Design of a minibinder against a protein NO VEIN domain-containing protein

The target is a protein NO VEIN domain-containing protein from Actinomycetes. Its binding site combines an exposed strand edge, the end of a helix and nearby loops.

Target sequence: MFNDRRRTAEQRAMSVATAYEKERGAYVQDVSAGNDPRLREALERCGCARPSVASADIVSSLDHEIRIIEVKGRGSSGPITVIEREHETFSAAGPASWLYVVWNTTQPGPYRLITVQDPQHLPWVQTQPAEREPGMPRGSRHEAKFECQPQHIQHLGVEADLTGLTLPSKTTTR

Starting binder, 77 residues: MEVFLTPEQVKELREFLEKNAKKPGEVKKEDEEKYADVTVFANNRAFIYPIPKEKLKAYMKEKFGIEVEGNVIIREV

Folding the sequences together gives this model.
Amino acid sequence: MFNDRRRTAEQRAMSVATAYEKERGAYVQDVSAGNDPRLREALERCGCARPSVASADIVSSLDHEIRIIEVKGRGSSGPITVIEREHETFSAAGPASWLYVVWNTTQPGPYRLITVQDPQHLPWVQTQPAEREPGMPRGSRHEAKFECQPQHIQHLGVEADLTGLTLPSKTTTR
Amino acid sequence: MEVFLTPEQVKELREFLEKNAKKPGEVKKEDEEKYADVTVFANNRAFIYPIPKEKLKAYMKEKFGIEVEGNVIIREV
């Protein structure tokens, strides 16, 4: 119940990113479920020493170009937040790594997509863990979070042309 | 194995790979052991070229004097 709108926004963002890659002609693999062997293989081909701790949403290929894509959905202006394993995947994949930010995903469109190549070079600012859950042992590790302000996404990214794509409007399935 | 090449050498290598490699996903499962993946980082982008191991080995030795085995990562200097 709580976070149903967040899940819908994430599903819309994933659908927009997928539709864009397919319209580009790419072969798209959804690797967001975690521990996906296809993500590990792609990272190994990029020279990643520890691909098993990585995280990304899409591995796509078009002709010979590979993209390892993290997808973030936002409703309005605000910082883009990634967790530590996502942030580490940016540097591990280097030029193969991409960040896709989809705006207006709390509405059934119109969407905007900004693509950022090699997002390790964005001005990430590490934040403290978002929360410390009651009952956690003292000294236990918390996964760090990193933020990037939207003006840097808009300045350093490239706005994608979504004209003519069939995009999610009001569905909550898939 | 990482191999560092100049941008001009990478351009030549990519021309060879474009003519001789299959697209990712086009290698039949029965042939996978015969292929190596060449990953090329160029122009701040990443490309993967599945190519027969023997073709890659011959080309790298003949053109650049480099002995390679299996998968190769190419970076620009």

Every structure and outcome here is computed, and none has been confirmed by experiment.

At the start, the binder's third strand pairs with the target, A46 and I48 making backbone hydrogen bonds to target I66 and H64, respectively. On the binder's second strand, D37 and T39 meet target R45, while F41 rests against target C46 and P95. This design is the running best until a variant beats it.

The binder is altered by I to E at position 73. Its predicted grip is thereby greatly loosened. I73, on the fourth strand, only grazes target E44 through G47, yet with glutamate the binder cannot be placed reliably. A negative charge may be unwelcome so near target E44.

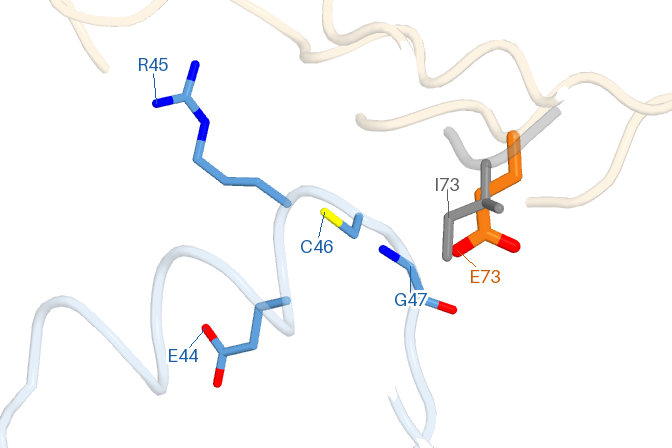
I to E at position 73, with the old side chain gray, the new one orange, and target E44, R45, C46 and G47 blue. Only one of the repeated predictions is pictured each time, with dashes for its possible hydrogen bonds; the text goes by what most predictions agree on, which may be fewer bonds.

With R to Y at position 75, the binder is predicted to bind less readily. This fourth-strand arginine donates a hydrogen bond to the backbone of target C46. Tyrosine makes no lasting contact, perhaps because its rigid ring cannot reach the same spot, and binder T39 stops packing against target R45.

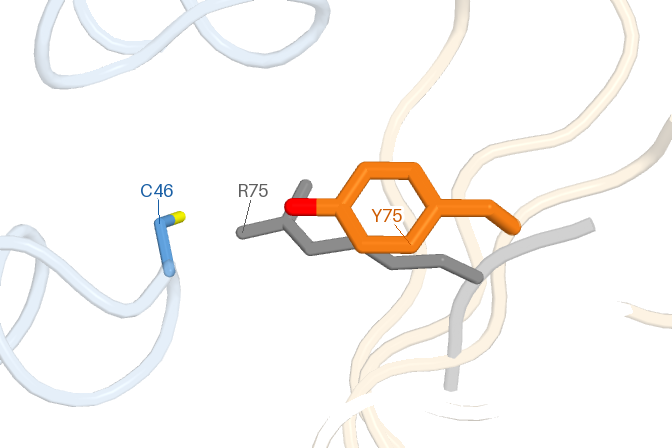
R to Y at position 75, beside target C46.

After K to F at position 22, the binder is expected to bind tighter, and this variant becomes the running best. Both side chains merely brush target H64 from a loop, so the benefit may be indirect. Binder N71 and I73 now lean on target R45, although binder K23 loses its salt bridge to target D63 and binder D37 approaches the like-charged target E41.

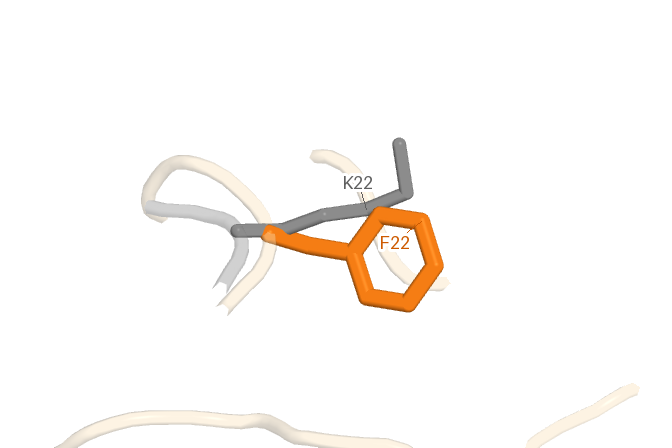
K to F at position 22, with no target residue near enough to draw.

After I to A at position 48, the modelled binder holds on far more loosely than the running best does. Alanine keeps the backbone pairing with target H64 and still touches target I66, but it no longer reaches target R45, and neither does binder N71. Strand pairing apparently needs the support of a larger nonpolar side chain here.

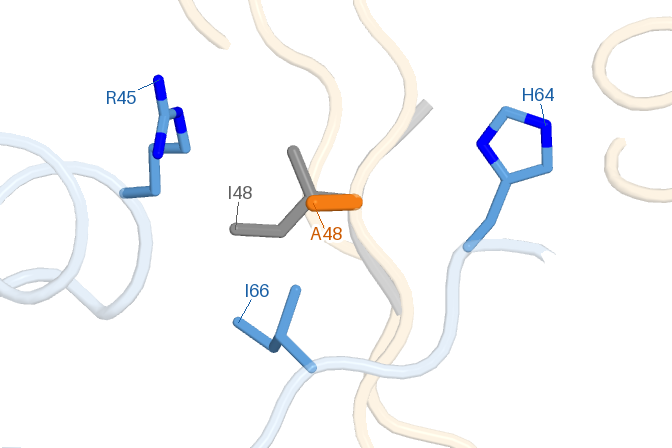
I to A at position 48, among target R45, H64 and I66.

The variant with A to L at position 46 and F to Q at position 47 is expected to show much weaker binding than the running best. Beforehand, A46 fits against target A96 and F47 lies over target H64 and E65. Afterward no dependable bound arrangement emerges. Both changes fall on the pairing strand, and this variant cannot separate their effects.

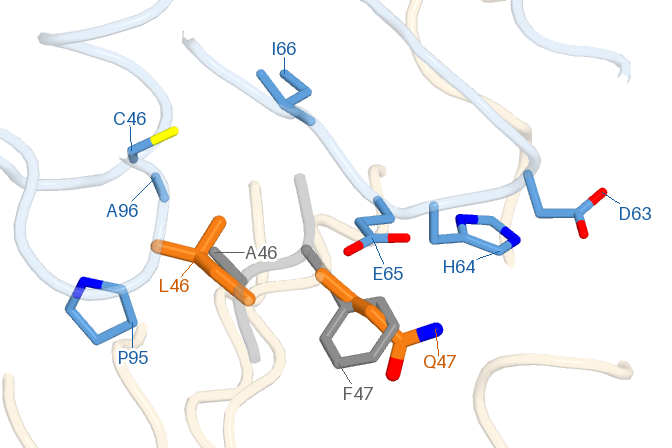
A to L at position 46 and F to Q at position 47, near target H64, E65, I66 and A96.

For the variant with I to F at position 73, predicted affinity sinks below that of the running best. The ring settles on target C46 and G47 in place of target R45, and binder D37 and T39 also stop packing against that arginine. The added bulk seems to disturb the cluster around it.

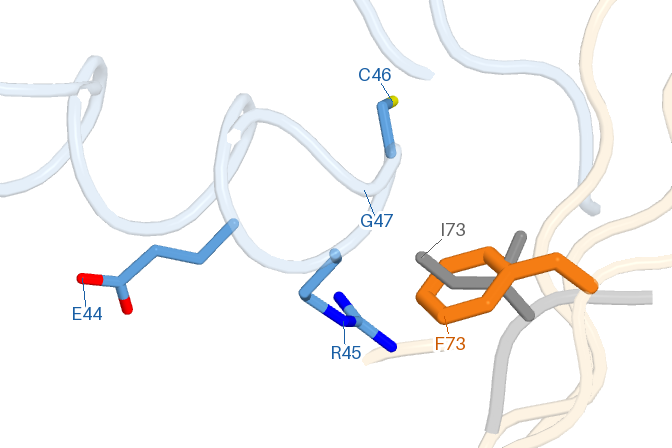
I to F at position 73, beside target E44, R45, C46 and G47.

The binder is altered by E to Y at position 18, in its first helix. Its computed grip is loosened. Glutamate only skims target H64, and tyrosine finds no stable partner. Binder N71 and I73 slip off target R45, but the local contacts do not explain why.

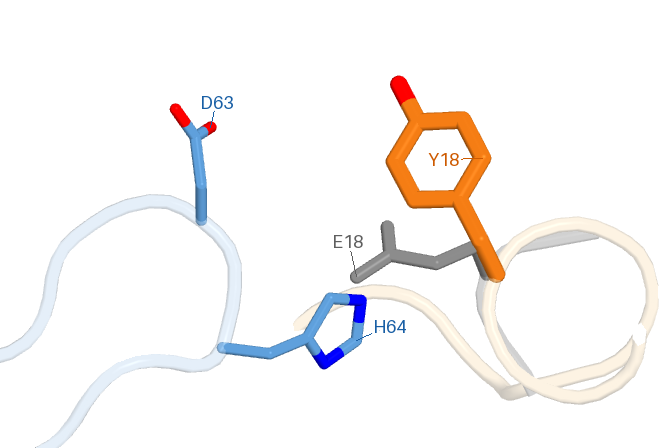
E to Y at position 18, near target D63 and H64.

With G to F at position 25 and I to M at position 48, the binder is predicted to bind more readily, and both changes join F22 in the running best. Where glycine makes no lasting contact, F25 reaches from its loop to target Y27, V59 and S61, while neighboring P24 adds contacts with target S61 and I66. M48 preserves isoleucine's packing against target R45 and I66 and its pairing with target H64. Covering a partly nonpolar patch with a ring is a plausible source of the gain, but neither change is tested alone.

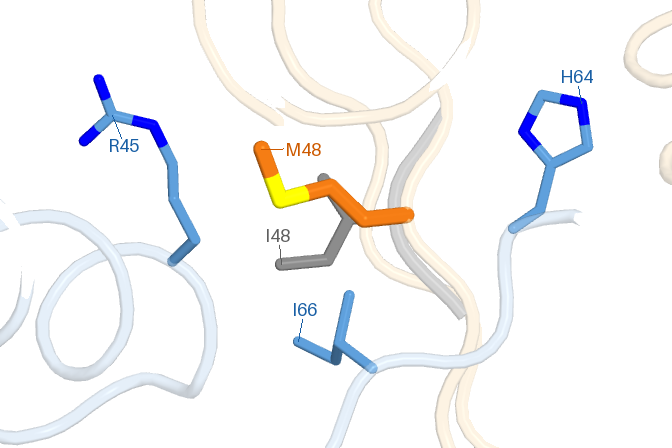
I to M at position 48, among target R45, H64 and I66.

After N to F at position 44 and I to F at position 73, the binder is expected to bind far more loosely. Loop position 44 keeps its hydrogen bond to target Q117, which comes from the binder's backbone. F73 again trades target R45 for C46 and G47, while binder T39 and F41 lose their packing against target R45 and C46, respectively. F73 is unfavorable alone in an earlier design, but F44 may add to the cost.

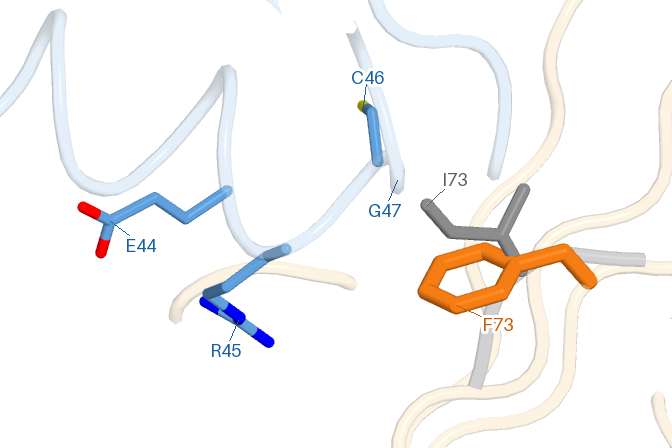
I to F at position 73, with target E44, R45, C46 and G47.

After D to E at position 37, the modelled binder holds on more loosely than the running best does. The longer acid keeps the salt bridge to target R45 and no longer sits close to target E41, which looks harmless. The cost may lie elsewhere, as binder F25 leaves target V59 and binder N71 leaves target R45.

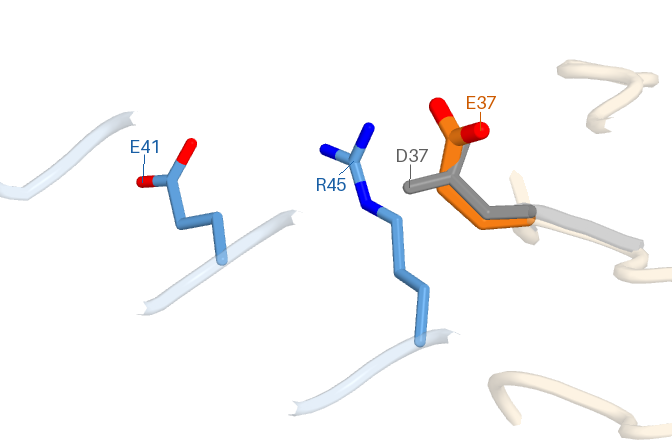
D to E at position 37, near target E41 and R45.

The variant with P to Y at position 24 and F to I at position 47 is expected to show much weaker binding than the running best. P24 normally nestles against target S61, H64 and I66, and F47 covers target H64 and E65. With both replaced, the binder's placement is uncertain. Losing either proline's rigidity or the flat phenyl ring could be responsible.

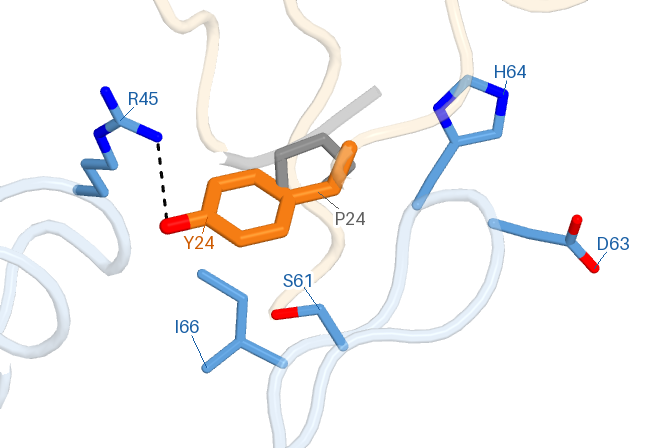
P to Y at position 24, near target R45, S61, D63, H64 and I66.

For the variant with D to S at position 37, predicted affinity stays about level with the running best, which retains D37. Serine still touches target R45 but gives up both the salt bridge and the like-charge approach to target E41. The lost attraction and the relieved repulsion may roughly cancel.

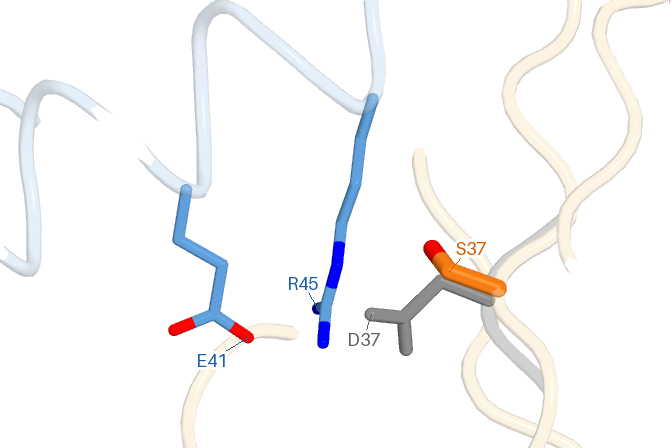
D to S at position 37, near target E41 and R45.

The binder is altered by F to L at position 47 and Y to W at position 49. Its predicted grip is greatly loosened. Both strand positions still touch target H64, and L47 also keeps target E65. However, binder P24 and F25 lift off target S61, and F25 leaves target V59, suggesting that changes on the strand can unseat the loop.

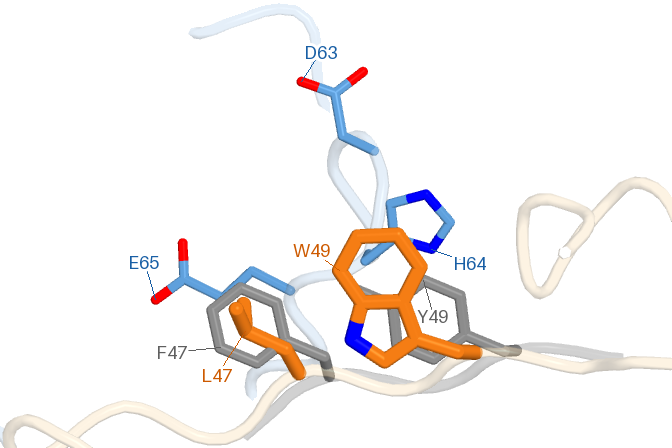
F to L at position 47 and Y to W at position 49, beside target D63, H64 and E65.

With F to L at position 47 alone, the binder is predicted to bind far less readily, so a large loss does not require W49. Leucine touches the same target H64 and E65, but binder T39 and N71 stop packing against target R45. Binder K23 regains its salt bridge to target D63 without rescuing the variant.

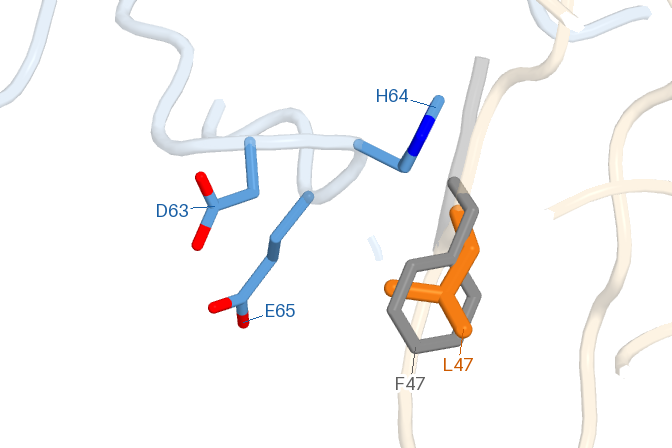
F to L at position 47, beside target D63, H64 and E65.

After F to Q at position 47, the binder is expected to bind more loosely. Glutamine keeps target H64 but loses target E65, and binder P24 and F25 give up target S61 and V59, respectively. Since polar glutamine costs less than nonpolar leucine, phenylalanine's flat shape may matter more than hydrophobicity alone.

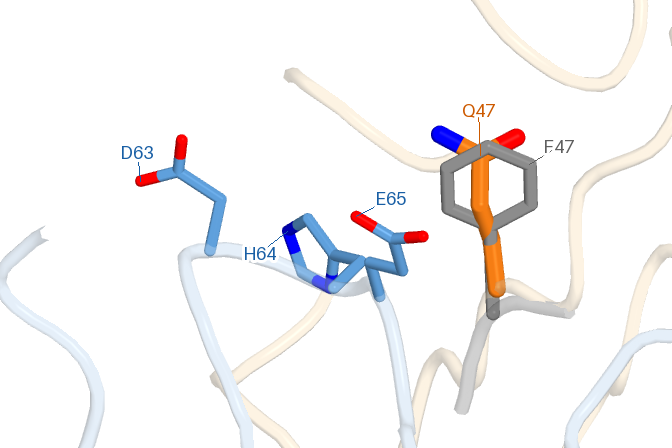
F to Q at position 47, beside target D63, H64 and E65.

After A to L at position 46 and F to L at position 47, the modelled binder holds on far more loosely than the running best does. L46 touches target C46 as well as A96 but loses the backbone pairing with target I66, perhaps through crowding. L47 still meets target H64 and E65. It is very costly by itself, so the share of L46 is unclear.

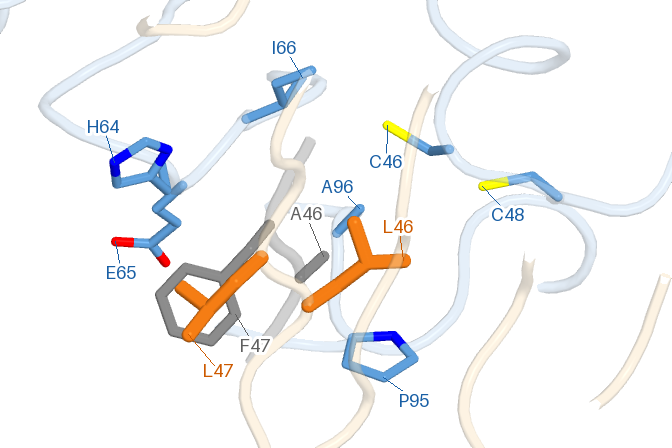
A to L at position 46 and F to L at position 47, near target C46, H64, E65, I66 and A96.

The best design overall carries K to F at position 22, G to F at position 25 and I to M at position 48. It is predicted to bind more tightly than the starting binder, with a confidently modelled interface.

Final sequence: MEVFLTPEQVKELREFLEKNAFKPFEVKKEDEEKYADVTVFANNRAFMYPIPKEKLKAYMKEKFGIEVEGNVIIREV

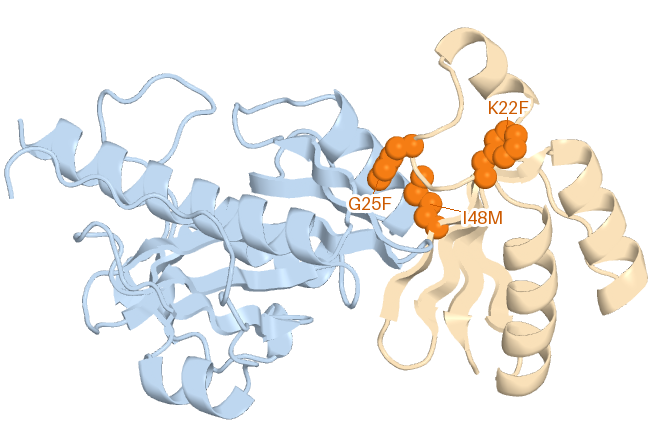
The whole final complex, with the target pale blue, the binder pale orange and the changed side chains F22, F25 and M48 as orange spheres.

The predictions favor a binder strand that pairs with target H64 and I66, with phenylalanine at position 47 and a sizeable nonpolar side chain, methionine or isoleucine, at 48. Alanine at 46 preserves that pairing. In the adjoining loop they favor phenylalanine at 22 and, on evidence from combined changes only, proline at 24 and phenylalanine at 25, the latter covering target Y27, V59 and S61.

Around target R45 and C46, they favor isoleucine at binder position 73, arginine at 75 and a short polar residue, aspartate or serine, at 37. Binder T39 and F41 also line this area, and binder R45 forms a salt bridge with target E65, though none of these is varied. The predictions argue against leucine or glutamine at 47, alanine at 48, glutamate or phenylalanine at 73, glutamate at 37, and tyrosine at 18 or 75.